User: The target is a spore coat protein from Bacillales: MNHNKDYDRDHDREDTLHTGGLQDVLKQAYEVEDELMRQYMITAERIHDNPELKDRLLNFAQGNAKRTRQLQDELKQL

The starting antibody Fv is: VH: EVQLVQSGAEVKKPGESLKISCKGSGYSFSDPYFGWVRQMPGKGLEWMGIINLDDSDTRYSPSFQGQVTISADKSISTAYLQWSSLKASDTAMYYCARVEKIFGDDLLIDYWGQGTLVTVSS VL: QSVLTQPPSVSGAPGQRVTISCTGSSSLIGIPNLVHWYQQLPGTAPKLLIYGNIFRDSGVPDRFSGSKSGTSASLAITGLQSEDEADYYCQSTDPSLGSVVFGGGTKLTVL

Here is the predicted structure of the unmutated complex.
């Protein structure tokens, strides 16, 4: 769901996130990355006849894994 | 840094009660799950159960249901493992585990306590 | 009770490659379940090594790798070093109980 399409400015101060709201956004991003990682890994495990696609999906999962760690690190500092 | 600090080693006699503790510190409280793992001398790891510190919801491994009590005090980020009447067979190392739910409902132990050695002998 | 099976011991010389297997029922280790690996050095608590079949925990050298296919998972260690001498445990989640299940553990000896 794209909640940011209703921004109406170049620097709308109403869109400034305070710590609590920022934590919620980053937690939601973490959950999305975690679920994508899961889906790519499950799908890759079911691929038997297409090693190029399998490797690509595992590479996608590695990107998701990196971002989940980065998001956890940012959440530590809030 | 996330840390799990367990109470010190215990030497007990059969029939005595015991409560050991595990205090968590750091930012890991976003997932409030703590578990306990037994390791008998020279043996492998055995899962005992898990508690949610937020609501004290507790789930035991079938082998340990009714044998121990897992509890928590959320206000000090501490989980407990308790016996009402120790047996010699309870002699083991007991580890506290910080548990994260990942990939939906998969359980991952991302941090371990240093262990509490419990010795029960006549 | 659900069971994950590991060889009791494996050995290798420094610089060599060893693998440690972890097998179980499809409900424990098959899709969509995941396998984690823990290292327990002598006299210490276990620590996380590999999670989600293939992902190394922070600080784990890339000579450690994980894989999973079917009802079997594997931990591979290349460039074997004496400090790798430890017990290694695989772990999954039993979906019927929502509970952690450990393998029996594998003692790695570096010759």
């Amino acid at each position: 769901m794209n909640h940011n399409k209703d921004y109406d400015r170049d620097h709308d101060r109403e869109d400034t996130l305070h710590t609590g709201g920022l934590q919620d956004v980053l937690k939601q991003a973490y959950e999305v990355e975690d679920e994508l990682m899961r889906q790519y890994m499950i799908t890759a495990e079911r691929i038997h006849d297409n090693p190029e696609l399998k490797d690509r999906l595992l590479n996608f999962a590695q990107g998701n894994a990196k971002r989940t760690r980065q998001l956890q690190d940012e959440l530590k500092q809030l | 840094e996330v840390q799990l600090v367990q109470s010190g080693a215990e030497v007990k006699k059969p029939g005595e009660s015991l409560k050991i503790s595990c205090k968590g510190s750091g930012y890991s409280f976003s997932d409030p799950y703590f578990g306990w793992v037994r390791q008998m001398p020279g043996k492998g790891l055995e899962w005992m159960g898990i508690i949610n510190l937020d609501d004290s919801d507790t789930r035991y491994s079938p082998s340990f249901q009714g044998q121990v009590t897992i509890s928590a005090d959320k206000s000090i980020s501490t989980a407990y493992l308790q016996w009402s009447s120790l047996k010699a067979s309870d002699t083991a190392m007991y580890y506290c585990a910080r548990v994260e739910k990942i990939f939906g409902d998969d359980l991952l132990i991302d941090y371990w306590g240093q262990g509490t050695l419990v010795t029960v002998s006549s | 009770q659900s069971v994950l099976t590991q060889p009791p011991s494996v050995s290798g010389a420094p610089g060599q490659r060893v693998t440690i297997s972890c097998t179980g029922s499809s409900s424990l280790i098959g899709i969509p379940n995941l396998v984690h690996w823990y290292q327990q050095l002598p006299g210490t608590a276990p620590k996380l090594l590999i999670y989600g079949n293939i992902f190394r925990d922070s600080g784990v050298p890339d000579r450690f790798s994980g894989s999973k296919s079917g009802t079997s998972a594997s931990l591979a260690i290349t460039g074997l070093q004496s400090e790798d001498e430890a017990d290694y445990y695989c772990q999954s989640t039993d979906p019927s109980l929502g509970s952690v299940v450990f393998g029996g553990g594998t003692k790695l000896t570096v010759l």

Advisor: Every structure and binding outcome here is a computed prediction, and none comes from an assay.

User: With H: and L: marking the binder's heavy and light chains, target residues unprefixed, and each chain numbered sequentially, what does H:Glu100Gln do?

Advisor: H:Glu100, in CDR-H3, hydrogen-bonds to the target's Tyr30. The variant is a poorer predicted binder than the starting design, which remains the incumbent. No reliable pose emerges, so the new contacts are unknown. Glutamine is about the size of glutamate, which suggests that the negative charge matters.

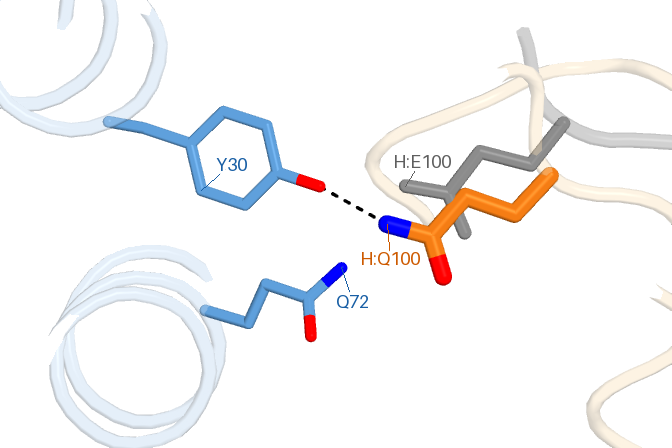
H:Glu100Gln is shown with Tyr30 and Gln72, with the old side chain gray, the new one orange and target residues blue. The close-ups each come from a single predicted structure, whose polar contacts are dashed; the discussion ignores those that don't recur across predictions.

User: What about H:Ser30Ile?

Advisor: This CDR-H1 serine has no consistent contact with the target. Isoleucine gives a better predicted binder, which becomes the incumbent. The new side chain rests against Tyr30 and Leu75, probably because its branched shape reaches a nonpolar patch that serine is too small to cover.

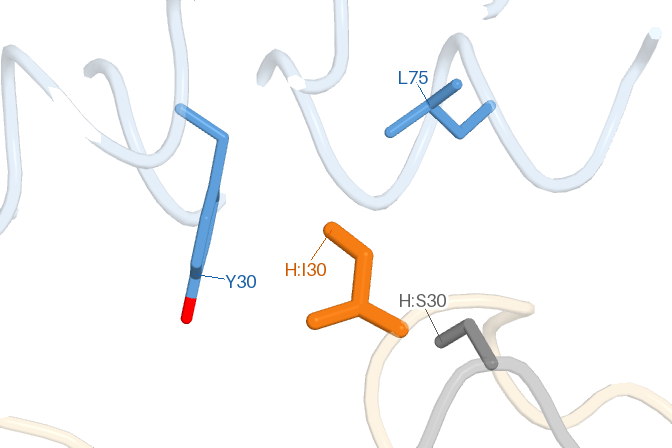
H:Ser30Ile is shown with the target's Tyr30 and Leu75.

User: How does H:Asp110Gln fare?

Advisor: In the incumbent, H:Asp110 of CDR-H3 forms a salt bridge with Arg69. This variant is a better predicted binder, so the substitution is carried forward alongside H:Ser30Ile. Glutamine gives up the bridge and hydrogen-bonds to Gln72. Its extra reach may suit that partner, and removing one acid may leave Arg69 freer to pair with another.

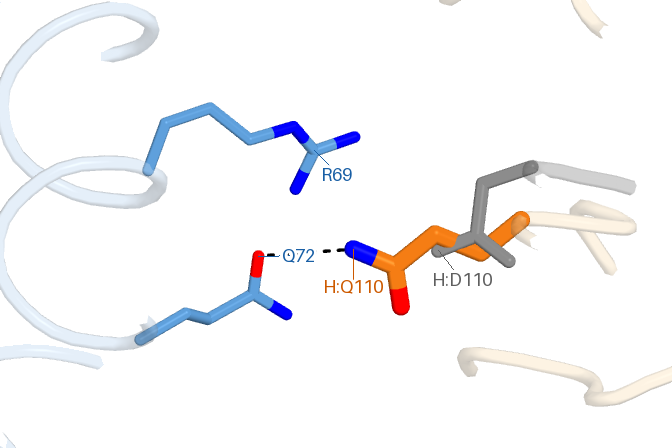
H:Asp110Gln appears beside the target's Arg69 and Gln72.

User: What happens with L:Pro32Met?

Advisor: L:Pro32, in CDR-L1, sits against Ile42. With methionine the design is a far poorer predicted binder, and proline stays. The variant cannot be placed on the target with confidence. Both residues are nonpolar, but proline also restricts the backbone, so it may hold the loop in a useful shape.

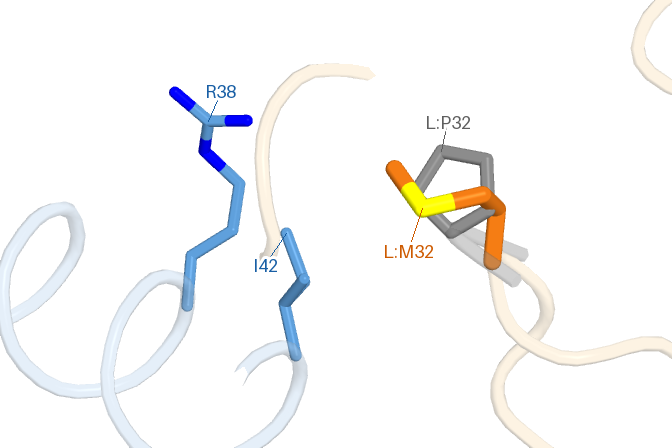
L:Pro32Met is drawn with the target's Arg38 and Ile42.

User: And L:Phe55Asn?

Advisor: This CDR-L2 phenylalanine nestles among Met37, Met41, Ala61, Gln62 and Ala65. The substitution makes a much poorer predicted binder than the incumbent and is dropped. There is no dependable pose to inspect, but a small polar amide is unlikely to replace an aromatic ring on such a broad, mostly hydrophobic surface.

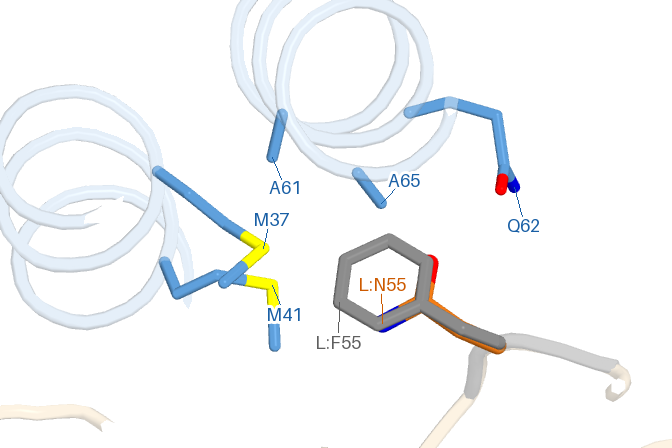
L:Phe55Asn is laid onto the earlier design's pose, with the target's Met37, Met41, Ala61, Gln62 and Ala65.

User: What does H:Phe103His do?

Advisor: H:Phe103, in CDR-H3, lies against Met37, Arg38 and Met41, while its backbone hydrogen-bonds to Asp34. The result is a far poorer predicted binder, so the incumbent stands. Histidine makes backbone hydrogen bonds to Asp34 and Arg38 and contacts Glu35 and Arg38, but leaves both methionines. H:Phe29 also picks up Lys27. The added contacts apparently cannot make up for having a smaller, more polar ring here.

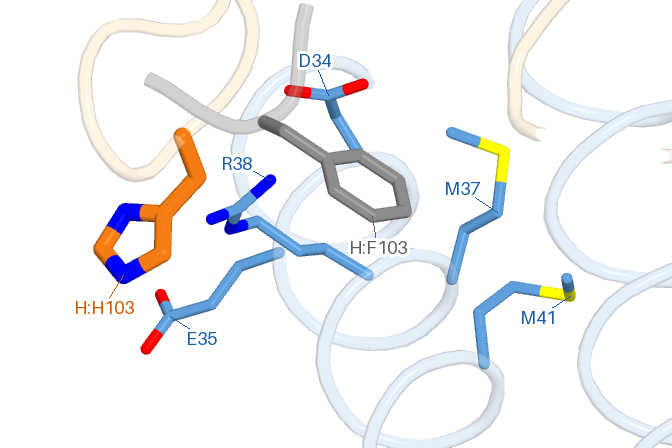
H:Phe103His is shown with the target's Asp34, Glu35, Met37, Arg38 and Met41.

User: How about H:Ile102Tyr?

Advisor: This CDR-H3 isoleucine only grazes Tyr30 and Asp34. Tyrosine yields a much poorer predicted binder and is not kept. Its pose is uncertain, and the faint original contacts do not explain so large a loss. The bulky ring may fit badly within the loop or against the target.

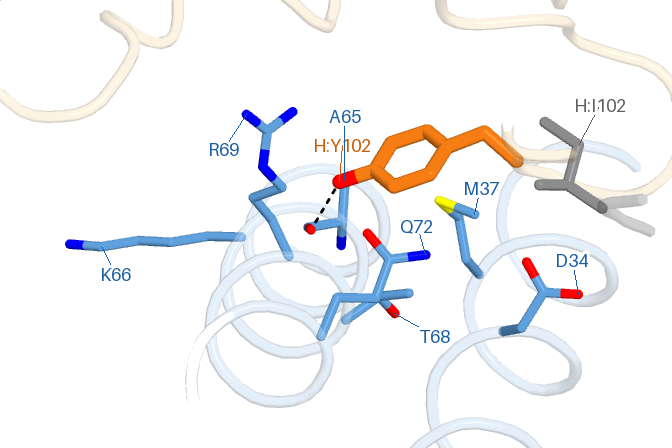
H:Ile102Tyr is drawn with the target's Asp34, Met37, Ala65, Lys66, Thr68, Arg69 and Gln72.

User: What comes of L:Asn53Met?

Advisor: L:Asn53, in CDR-L2, leans on Met41. The variant is a poorer predicted binder, leaving the incumbent in place. Methionine merely brushes Met41 and Glu45, although H:Val2 gains a contact with Lys76 elsewhere. The longer chain seems to fit less snugly than the compact amide, despite having a hydrophobic neighbor.

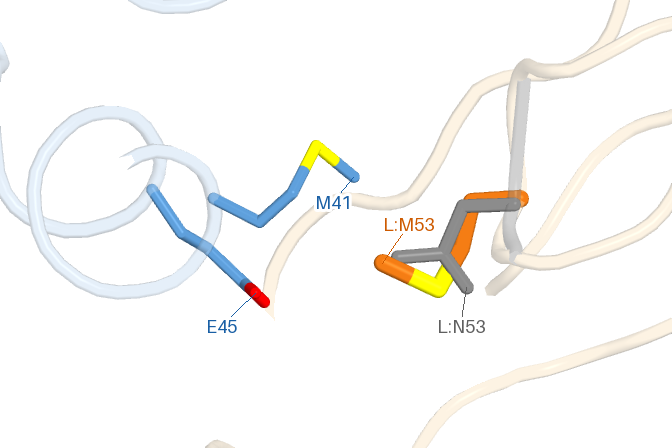
L:Asn53Met appears with the target's Met41 and Glu45.

User: What about H:Ile102Asn?

Advisor: The incumbent still has isoleucine here, in light contact with Tyr30 and Asp34. Asparagine makes a far poorer predicted binder and is set aside. It settles against Arg38, while H:Phe103 and L:Asn53 both lose contact with Met41. Since a large aromatic and a small polar residue both do badly, isoleucine's size and nonpolar character may help position the surrounding interface.

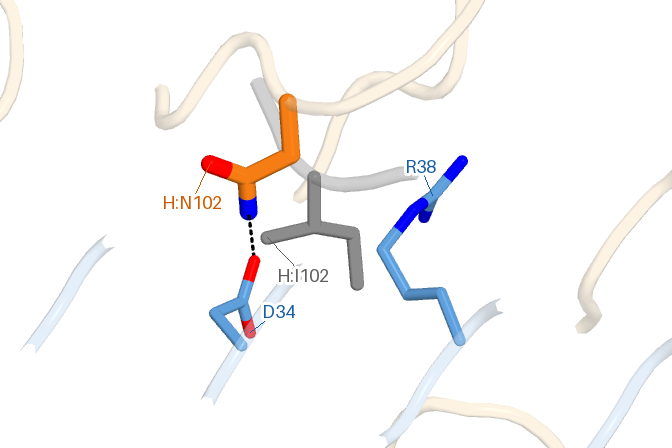
H:Ile102Asn is shown with the target's Asp34 and Arg38, with the old binder laid onto the new pose.

User: How does H:Glu100Asn compare?

Advisor: In the current incumbent, H:Glu100 hydrogen-bonds to Tyr30 and Gln72 and forms a salt bridge with Arg69. The asparagine variant is a poorer predicted binder, so glutamate stays. Of those interactions, only the bond to Tyr30 survives. Elsewhere, L:Tyr51 loses its hydrogen bond to Arg69, L:Asp57 gains a salt bridge to that arginine, and H:Phe29 meets Gln23 and Lys27. Both neutral amides fall short, which points to a preference for the acid.

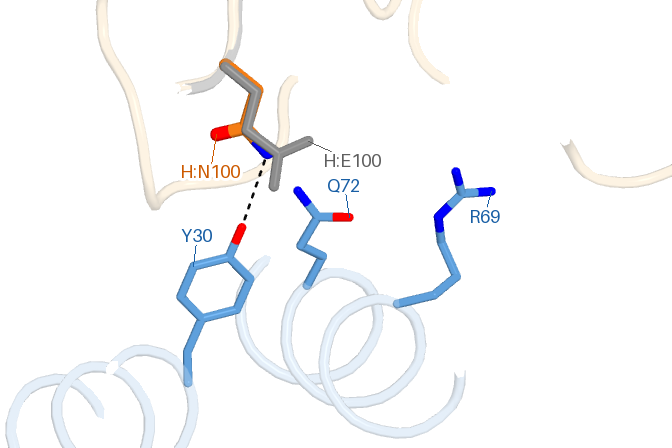
H:Glu100Asn is drawn with the target's Tyr30, Arg69 and Gln72.

User: And L:Pro32Trp?

Advisor: The proline's partner is still Ile42. Tryptophan gives a poorer predicted binder and is not carried forward. It also contacts Ile42, but L:Asn53 comes away from Met41. Taken with the methionine variant, this suggests that touching Ile42 is not enough, and that proline's compactness or rigidity counts.

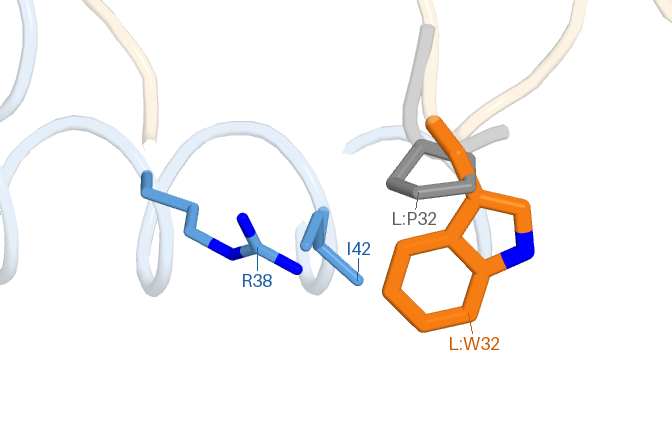
L:Pro32Trp appears beside the target's Arg38 and Ile42.

User: What does L:Leu34Phe do?

Advisor: L:Leu34, in CDR-L1, makes no lasting contact with the target. This variant is a far better predicted binder and becomes the incumbent. The ring lies against Arg38 and Met41, probably filling space that leucine cannot and offering a flat face to both side chains.

Other contacts shift too. H:Val2 meets Lys76, H:Phe29 meets Gln23 and H:Ile102 meets Met37. Meanwhile, H:Phe103 leaves Met41, L:Ile31 leaves Ile42, and L:Tyr51 loses its hydrogen bond to Arg69. Some of the benefit may come from this resettling.

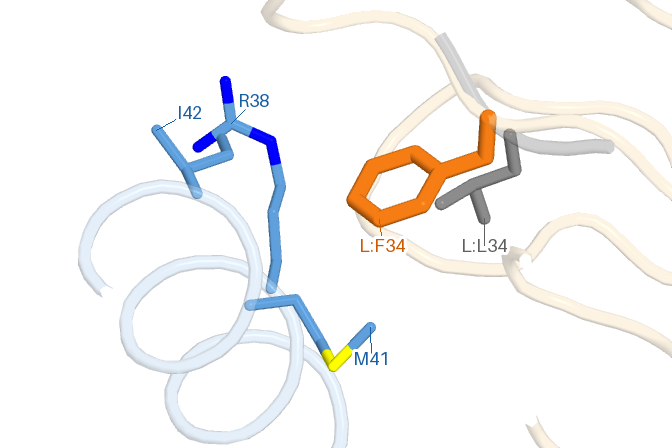
L:Leu34Phe is shown with the target's Arg38, Met41 and Ile42.

User: What happens with L:Ile31Arg?

Advisor: L:Ile31, in CDR-L1, now rests on Glu45 and Arg46. The variant is about as good a predicted binder as the incumbent, which is retained. Arginine touches the same residues but brings its positive charge near Arg46, and H:Val2 loses Lys76. Attraction to Glu45 may offset the repulsion, or this position may simply contribute little.

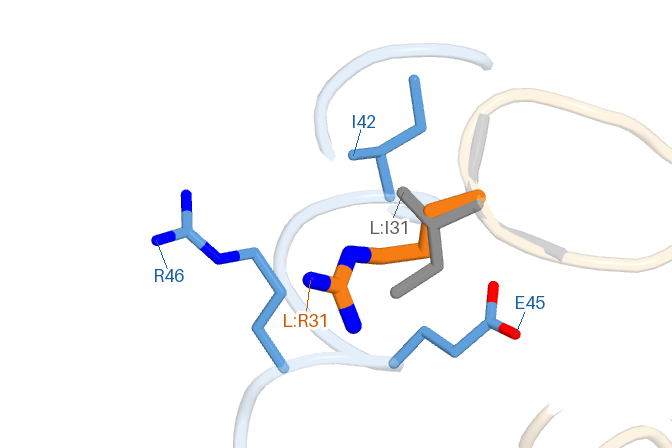
L:Ile31Arg is drawn with the target's Ile42, Glu45 and Arg46.

User: How about L:Ile31Ser?

Advisor: This replaces the same isoleucine, against Glu45 and Arg46. Predicted binding is essentially unchanged, and the incumbent stays. Serine only skims Ile42 and Glu45. With long charged and small polar side chains both tolerated, close packing here looks dispensable.

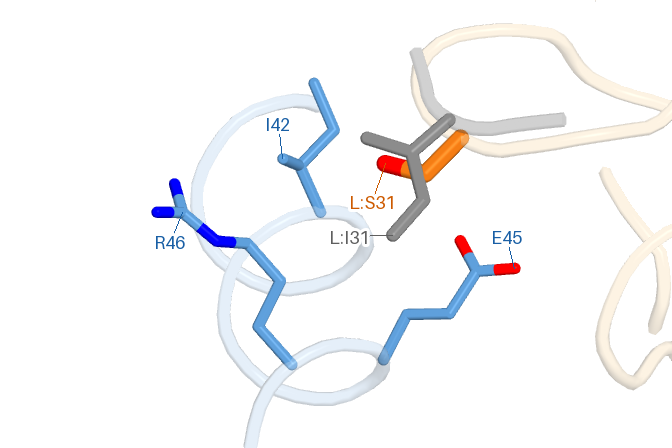
L:Ile31Ser appears with the target's Ile42, Glu45 and Arg46.

User: How does H:Ile30Thr fare?

Advisor: H:Ile30 sits against Tyr30 and Leu75. Threonine gives a comparable predicted binder, so isoleucine is kept. The new residue makes only glancing contact with Gln72 and Leu75, and the contacts do not explain why that costs so little. Threonine shares the branching near the backbone that serine lacks, which may be enough in this incumbent.

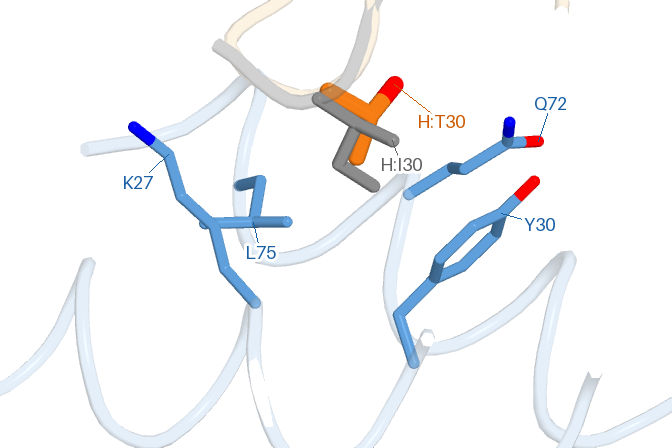
H:Ile30Thr is shown with the target's Lys27, Tyr30, Gln72 and Leu75.

User: Which design ranks highest overall?

Advisor: The incumbent carrying H:Ser30Ile + H:Asp110Gln + L:Leu34Phe does. It is a far better predicted binder than the starting design, and its interface is modelled with confidence.

Its sequence is: VH: EVQLVQSGAEVKKPGESLKISCKGSGYSFIDPYFGWVRQMPGKGLEWMGIINLDDSDTRYSPSFQGQVTISADKSISTAYLQWSSLKASDTAMYYCARVEKIFGDDLLIQYWGQGTLVTVSS VL: QSVLTQPPSVSGAPGQRVTISCTGSSSLIGIPNFVHWYQQLPGTAPKLLIYGNIFRDSGVPDRFSGSKSGTSASLAITGLQSEDEADYYCQSTDPSLGSVVFGGGTKLTVL

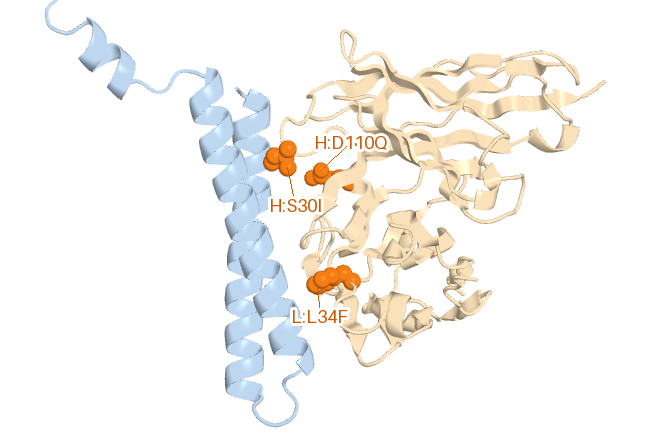
The whole final complex is shown with the target pale blue, the binder pale orange and the side chains that differ from the start as orange spheres.

User: What does this target want from a binder?

Advisor: The predictions favor aromatic, nonpolar cover over the helical surface around Met37, Arg38 and Met41. Phenylalanines provide it: L:Phe55 spans both methionines and reaches Ala61, Gln62 and Ala65, H:Phe103 covers Met37 and Arg38, and L:Phe34 covers Arg38 and Met41. Beside them, the preferred residues are the aliphatic H:Ile102 on Met37, the rigid L:Pro32 on Ile42, and the compact L:Asn53.

Around that core, they favor an acid at H:100, engaging Tyr30, Arg69 and Gln72, and glutamine over aspartate at H:110, bonding to Gln72. A branched residue, isoleucine or threonine, suits H:30 near Leu75, while L:31 accepts varied side chains. The modelled interface also includes CDR-H3 backbone hydrogen bonds to Asp34 and Arg38, and a salt bridge from the framework's L:Lys68 to Glu45, though no variant isolates their value.

The predictions argue against putting polar residues at L:55 or H:103, neutralizing H:Glu100, or swapping L:Pro32 or L:Asn53 for longer hydrophobic side chains. They also caution against treating a residue as free to change because its contacts are faint, as H:Ile102 shows.